# Designing a minibinder for a Hymenobacter STAS domain-containing protein

Target sequence: MTTVFHELLPDSYLIILAPGSDEHSEAALAHRLRCAERSGKPEVWVDCSMLEELSNEAARLLWDSHYQLQEQFARLVLVHVAEPVKKVLLAQHLGPTPRIVPTLLDAARQAPATLRAEARARLLVHH

Starting binder: MDEEDLEFIKLLLKSQKSLAKGMGKKKAEKILKKRFKDYFKGSSEEIKKEFEKLVEEFIEEIQ

Folding the sequences together gives this model.
């Protein structure tokens, strides 16, 4: 069970996963991934830094979103994936894995240069 | 760490509004300081203290 937070960045849809208290549904994650897929953002970043474990169902949803985003010429990036979570993810599929990076800053550094430039410009305009 | 990286980290901090509202201010402050700790490995203690102050200010501005 996974609690889900989200934020819109200039060229990415940020999803933040946290441990949930409800035991048997990943419906919130499924909904949020669908929203991210429909957003038109070229990147979907999933921050796993608060997770020590991942359900098989959540892992399936992440893989399904990974494949769907590839068809849209977008990509799923997983951020700060602990070893137990990584093992669950890798156990489910043999295909090319989503990109895994240590931090959100690494995700931004590996994105097209325009993503970082737009993020900086947005901060200047916003304030 | 250069100026562009620091500005992006400030953007990332401001992007934590839904997490901060969902967890409550005190818990969110602790979690944000912990989650971003690795971003500043190798940075001076002055930069680390500045970031912790930015987290505190961000939490105070919520709502």
């Amino acid at each position: 069970m996974t609690t889900v937070f989200h934020e819109l960045l200039p060229d990415s849809y940020l999803i933040i996963l946290a441990p949930g208290s409800d035991e048997h549904s990943e419906a919130a994650l499924a909904h949020r991934l669908r929203c991210a897929e429909r957003s038109g953002k070229p990147e979907v970043w999933v921050d796993c830094s608060m997770l020590e474990e991942l359900s098989n169902e959540a892992a399936r949803l992440l893989w399904d979103s990974h494949y769907q985003l590839q068809e849209q010429f977008a990509r799923l990036v997983l951020v700060h994936v602990a070893e137990p979570v990584k093992k669950v993810l890798l156990a489910q599929h043999l295909g090319p894995t989503p990109r895994i990076v240590p931090t959100l800053l690494d995700a931004a550094r590996q994105a097209p240069a325009t993503l970082r430039a737009e993020a900086r410009a947005r901060l200047l305009v916003h304030h | 760490m250069d100026e562009e990286d620091l500005e992006f980290i400030k953007l990332l901090l401001k992007s934590q509004k839904s997490l901060a509202k969902g967890m409550g201010k005190k818990k969110a402050e602790k979690i944000l300081k912990k989650r971003f700790k690795d971003y500043f490995k190798g940075s001076s203690e002055e930069i680390k203290k500045e970031f912790e102050k930015l987290v505190e200010e961000f939490i105070e501005e919520i709502q």

All structures and binding outcomes here are computed predictions, not laboratory measurements.

## Trial 1

Binder Leu12 rests against target Leu104, and binder Ile31 against target Met50. What does Leu12→Met + Ile31→Phe do?

It ranks worse, and the starting binder remains the parent sequence. No reliable bound structure emerges, so neither mutation can be singled out.

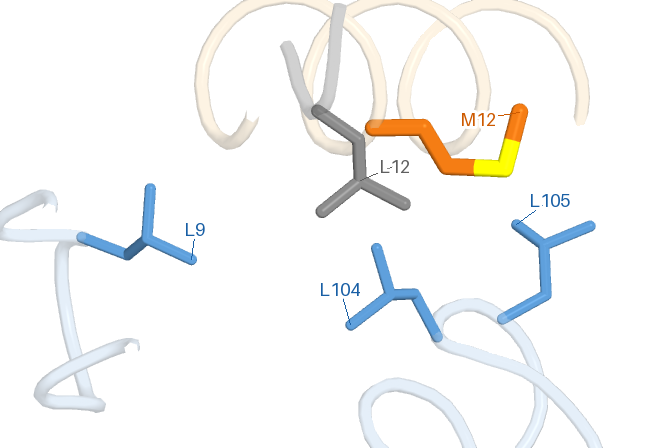
Leu12→Met near target Leu9, Leu104 and Leu105, with the old side chain gray, the new one orange and target residues blue. Dashes in these pictures mark polar contacts in a single prediction; only those that persist from model to model count as bonds in the text.

## Trial 2

In the binder's second helix, Arg35 forms a salt bridge with target Asp47, hydrogen-bonds to Ser49 and touches Met50. How does Arg35→Lys fare?

It is predicted to strengthen binding and joins the parent sequence. Lysine keeps only the salt bridge, while binder Leu19 gains contact with target Met50. A slimmer cation may fit this spot more easily.

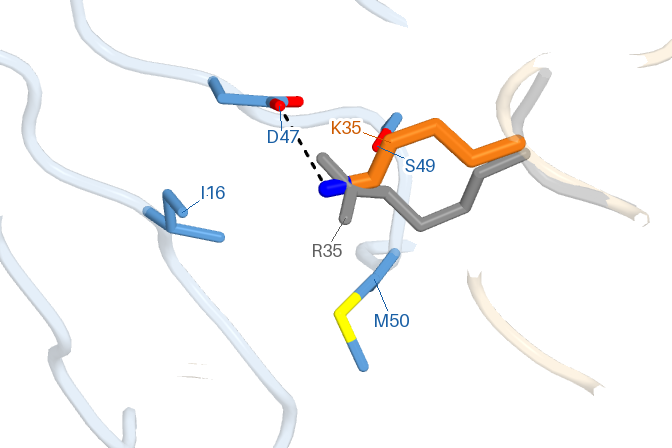
Arg35→Lys beside target Asp47, Ser49 and Met50.

## Trial 3

Binder Lys35 pairs with target Asp47. What happens with Lys35→Gln, polar but uncharged?

The design ranks far worse, cannot be placed confidently on the target, and is dropped. Since arginine and lysine both bridge to Asp47, the positive charge probably matters.

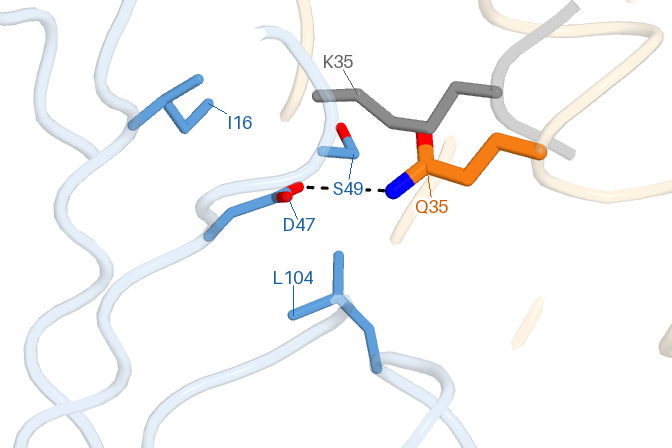
Lys35→Gln near target Asp47 and Ser49.

## Trial 4

Binder Glu7 touches target Ala119 and Leu123. Binder Tyr39 lies against target Thr103 and Leu105 and hydrogen-bonds to the Leu104 backbone. What follows from Glu7→Phe + Tyr39→Asn?

The pair ranks better, and both mutations carry forward. The binder shifts, and its Asn39 bonds to the backbones of both target Leu104 and Leu105, while Phe7 finds no lasting partner. Binder Lys35, Asp38 and Phe40 gain contacts with target Ser49, His80 and Leu105, respectively. A short amide plausibly suits the exposed backbone at the start of this target helix, though its effect is not isolated.

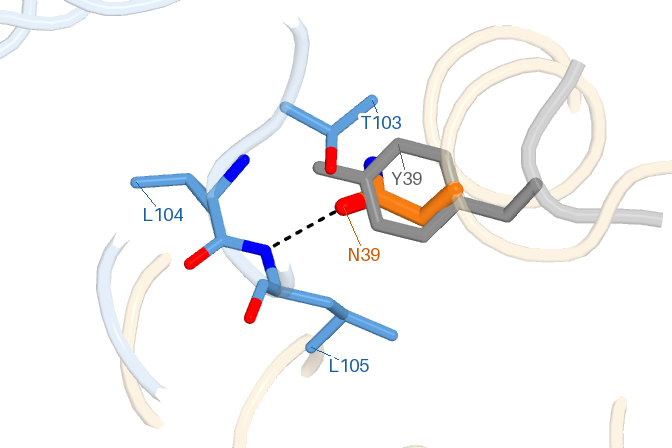
Tyr39→Asn beside target Thr103, Leu104 and Leu105.

## Trial 5

Binder Leu11 grazes target Leu105 and Ala108, and Phe40, in a binder loop, leans on the same Leu105. How does Leu11→Phe + Phe40→Ala compare?

It is predicted to weaken binding, so the parent sequence stays. Phe11 reaches target Leu9, Trp45 and Ala108, but Ala40 makes no steady contact. The lost hydrophobic packing in the loop may outweigh any gain.

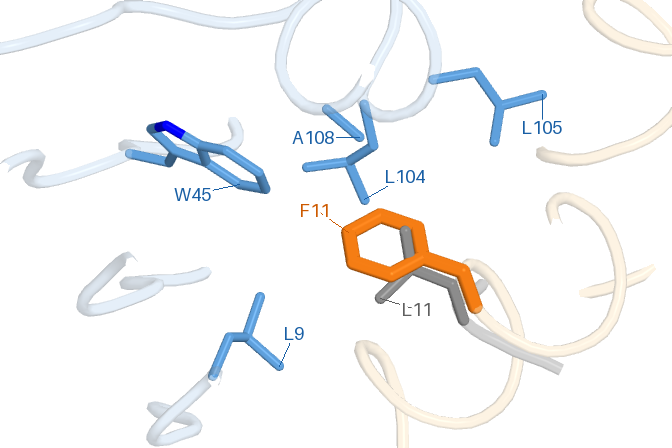
Leu11→Phe among target Leu9, Trp45, Leu104, Leu105 and Ala108.

## Trial 6

Binder Ser18 hydrogen-bonds to His6 and Glu7 on a target strand, while binder Asn39 holds the backbone of target Leu104 and Leu105. What comes of Ser18→Leu + Asn39→Gln?

It ranks far worse and is discarded, with no dependable model of the complex. Leucine lacks serine's hydroxyl and glutamine lengthens the amide's reach, so either could disrupt a hydrogen-bonding site.

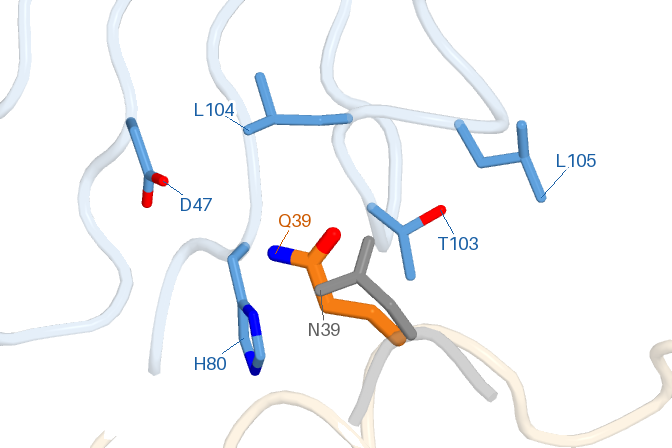
Asn39→Gln near target Thr103, Leu104 and Leu105.

## Trial 7

Binder Leu11 only skims target Leu105 and Ala108, and binder Ser15 sits against target Leu9. Where does Leu11→Phe + Ser15→Thr rank?

Far worse than the parent sequence, which stands. Thr15 touches target Glu7 and Leu9, but Phe11 now meets target Leu115, and binder Lys35 and Asn39 each lose a hydrogen bond. Threonine's branching may disturb how the first helix sits.

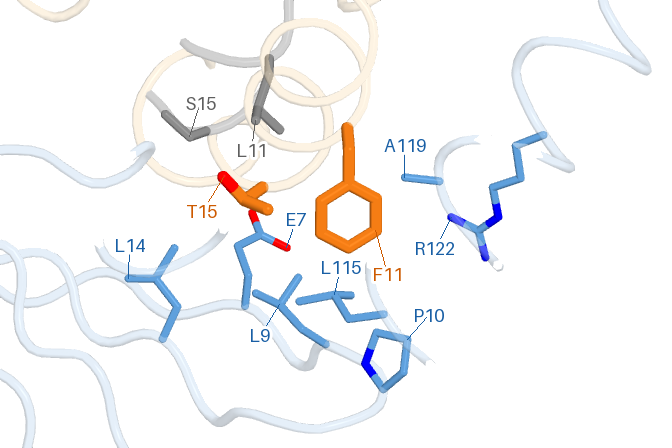
Leu11→Phe + Ser15→Thr with target Glu7, Leu9, Leu14 and Leu115.

## Trial 8

Binder Gly22 scarcely reaches target Phe5, and binder Asn39 bonds to the backbone of target Leu104 and Leu105. What is the effect of Gly22→Tyr + Asn39→Leu?

It is predicted to weaken binding greatly and is not kept. In a shifted arrangement, Tyr22 meets target Phe5 and Leu39 meets target Leu105. Leucine's side chain cannot replace the amide's hydrogen bonds, a likely part of the cost.

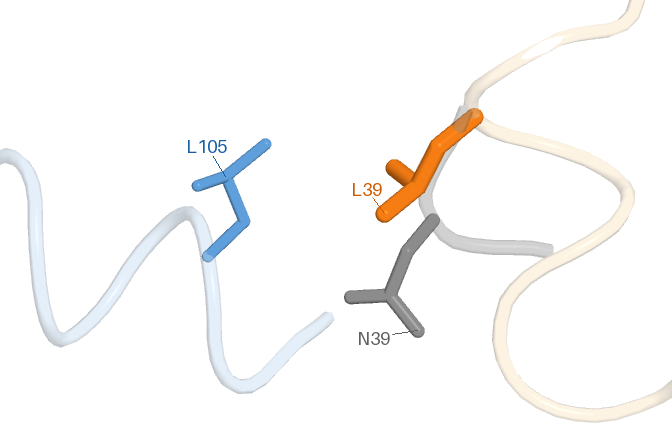
Asn39→Leu beside target Leu105, with the old binder overlaid on the new pose.

## Trial 9

Ile47, in the binder's third helix, has no persistent contact with the target. Does Ile47→Val change anything?

The ranking is about the same, and the parent sequence keeps isoleucine. Valine also stays off the target, which probably explains the tolerance.

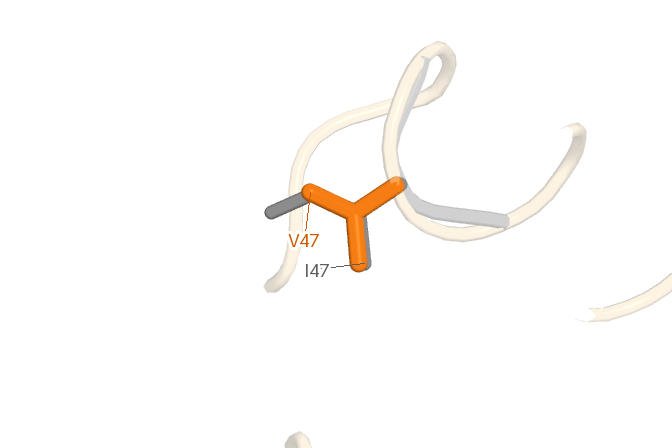
Ile47→Val, with the old binder overlaid on the new pose and no target residue close enough to draw.

## Trial 10

Binder Gln16 lightly touches target Leu14, Ile16, Asp47 and Leu104, and binder Lys17 brushes target Glu7. How does Gln16→Arg + Lys17→Glu turn out?

It ranks far worse, yields no trustworthy placement, and is set aside. Arginine may crowd a largely hydrophobic patch, or glutamate may repel target Glu7.

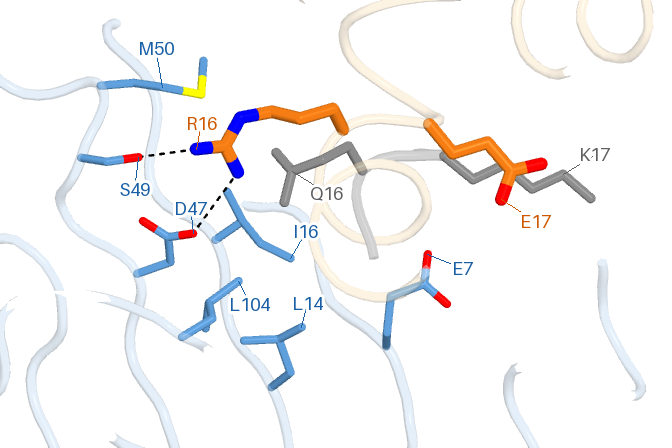
Gln16→Arg + Lys17→Glu near target Glu7, Leu14, Ile16 and Asp47.

## Trial 11

Binder Phe7 has no regular partner, whereas binder Asn39 bonds to the backbone of target Leu104 and Leu105. What about Phe7→Glu + Asn39→His?

The pair is predicted to weaken binding sharply and is rejected. The binder moves, its Glu7 touching target Leu123 and its His39 touching target Leu105 without the backbone bonds. The ring probably cannot reproduce asparagine's geometry.

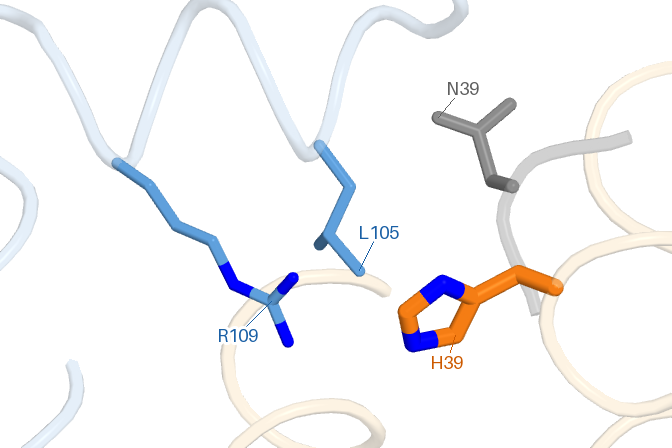
Asn39→His near target Leu105 and Arg109, with the old binder overlaid on the new pose.

## Trial 12

Binder Phe8 lies against target Leu105 and Arg109. What does Phe8→Met bring?

Predicted binding is essentially unchanged, and phenylalanine stays. Methionine covers the same target residues, suggesting that hydrophobic bulk serves here without an aromatic ring.

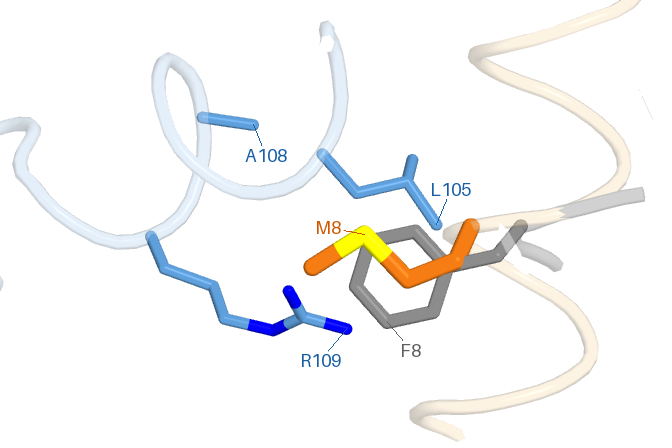
Phe8→Met beside target Leu105, Ala108 and Arg109.

## Trial 13

Binder Leu11 makes glancing contact with target Leu105 and Ala108, as binder Lys14 does with target Glu7. How does Leu11→Phe + Lys14→Gly fare?

It ranks better and becomes the parent sequence. Phe11 settles against target Leu9, Trp45, Leu104 and Ala108, while Gly14 hardly touches target Glu7. The ring seems to fill this hydrophobic patch more fully than leucine. Yet Phe11 also appears in two pairs that rank worse, so its companion mutation matters, and glycine may contribute.

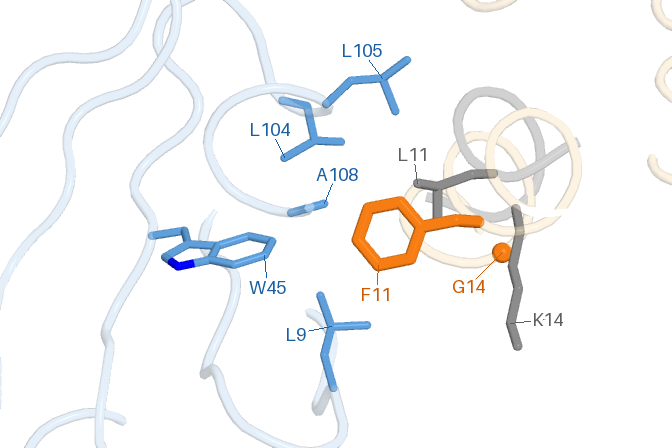
Leu11→Phe + Lys14→Gly with target Leu9, Trp45, Leu104 and Ala108.

## Trial 14

Binder Lys17 hydrogen-bonds through its backbone to target Glu7, and binder Glu60 has no stable contact. What results from Lys17→Arg + Glu60→Asp?

The design ranks about level with the parent sequence, and neither mutation is adopted. Arg17 keeps the backbone bond and Asp60 remains unengaged, as might be expected of swaps that preserve charge.

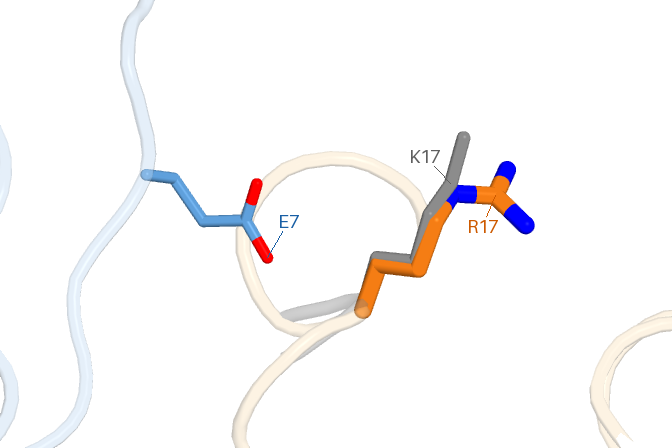
Lys17→Arg beside target Glu7.

## Trial 15

Binder Asp38 rests on target His80, while binder Glu46 has no consistent target partner. What does Asp38→Lys + Glu46→Asp do?

It is predicted to weaken binding and is left behind. Lys38 touches target Thr103 instead, Asp46 stays uninvolved, and binder Phe11 loses target Leu9, Trp45 and Leu104. The charge reversal at the interface is the likelier cause.

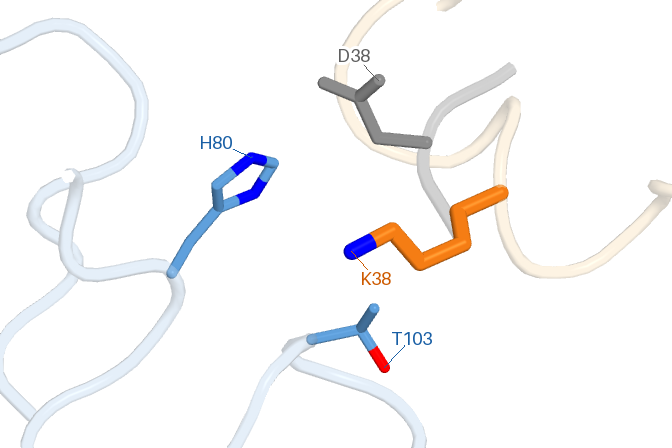
Asp38→Lys near target His80 and Thr103.

## Trial 16

Binder Ser15 is just within reach of target Glu7, Leu9, Leu14, Ile16 and Leu104, and the backbone of binder Lys17 bonds to that Glu7. How does Ser15→Thr + Lys17→Arg compare?

It ranks far worse, leaving the parent sequence in place. Thr15 presses on target Leu9 and Arg17 keeps its bond, but the binder shifts and its Phe11 leaves target Trp45, Leu104 and Ala108. Because Arg17 is tolerated in trial 14, suspicion falls on threonine's extra methyl group.

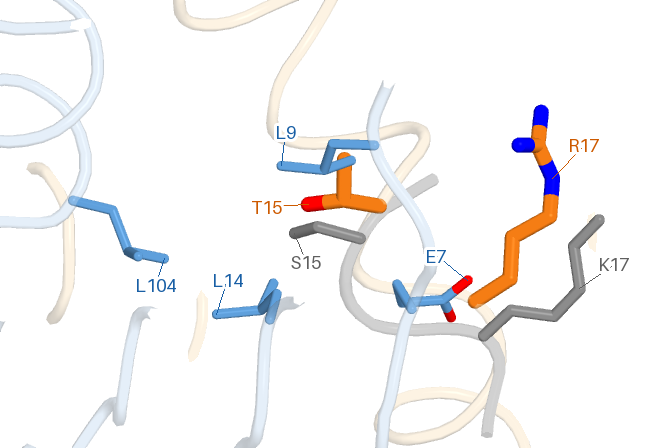
Ser15→Thr + Lys17→Arg with target Glu7, Leu9, Leu14 and Leu104.

## Trial 17

Binder Lys26 makes no sustained target contact, and binder Asp38 touches target His80. What happens with Lys26→Glu + Asp38→Lys?

This pair ranks worse and is not carried forward. Neither new residue holds on to the target, and binder Phe11 loses much of its packing. The resemblance to trial 15 points to position 38, although the contacts do not explain the distant effect.

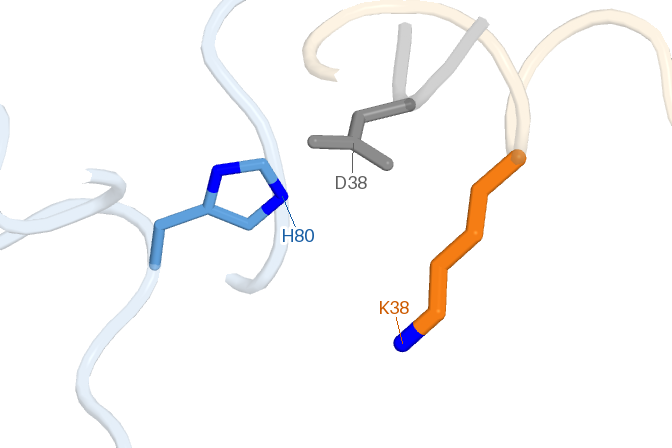
Asp38→Lys beside target His80.

## Trial 18

Binder Ser15 grazes the target around Leu9 and Leu14, and binder Asp38 meets target His80. Where does Ser15→Thr + Asp38→Lys land?

It is predicted to weaken binding greatly, and the parent sequence holds. Thr15 lies against target Leu9 and Leu14, Lys38 scarcely reaches target His80, and binder Phe11 loses target Leu9 and Leu104. Added bulk at position 15 again seems to cost packing nearby, though both mutations may share the blame.

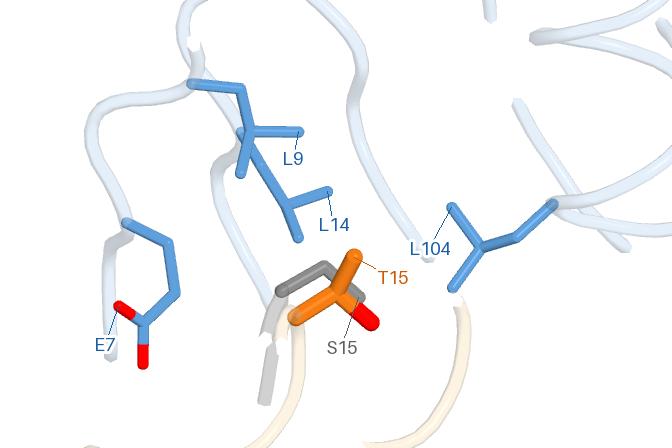
Ser15→Thr among target Glu7, Leu9, Leu14 and Leu104.

## What this target wants from a binder

The best design comes from trial 13 and ranks far better than the start, with a confidently predicted interface. It carries Glu7→Phe + Leu11→Phe + Lys14→Gly + Arg35→Lys + Tyr39→Asn.

Final binder: MDEEDLFFIKFLLGSQKSLAKGMGKKKAEKILKKKFKDNFKGSSEEIKKEFEKLVEEFIEEIQ

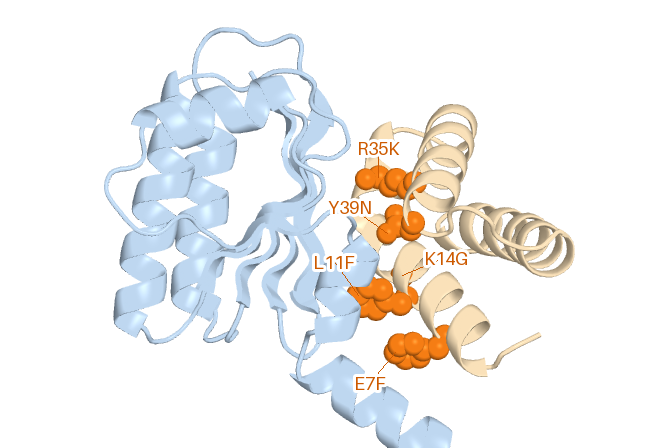
The final complex, with the target pale blue, the binder pale orange and side chains that differ from the start as orange spheres.

On the binder's first helix, the predictions favor a large hydrophobic residue at position 8, against target Leu105, and phenylalanine at 11, accompanied by Gly14, to cover target Leu9, Trp45, Leu104 and Ala108. The best design also retains binder Ser18, bonded to target His6 and Glu7, and binder Leu19, Met23 and Ile31 over the patch formed by target Phe5, Ile16 and Met50, though no trial tests these alone.

On the second helix and following loop, the predictions favor lysine at 35 for target Asp47 and Ser49, aspartate at 38 beside target His80, asparagine's short amide at 39 for the backbone of target Leu104 and Leu105, and a bulky hydrophobic side chain at 40.

They argue against removing the positive charge at binder position 35. On the evidence of paired mutations, they also disfavor threonine at 15, lysine at 38, arginine at 16 together with glutamate at 17, and larger or nonpolar replacements for Asn39.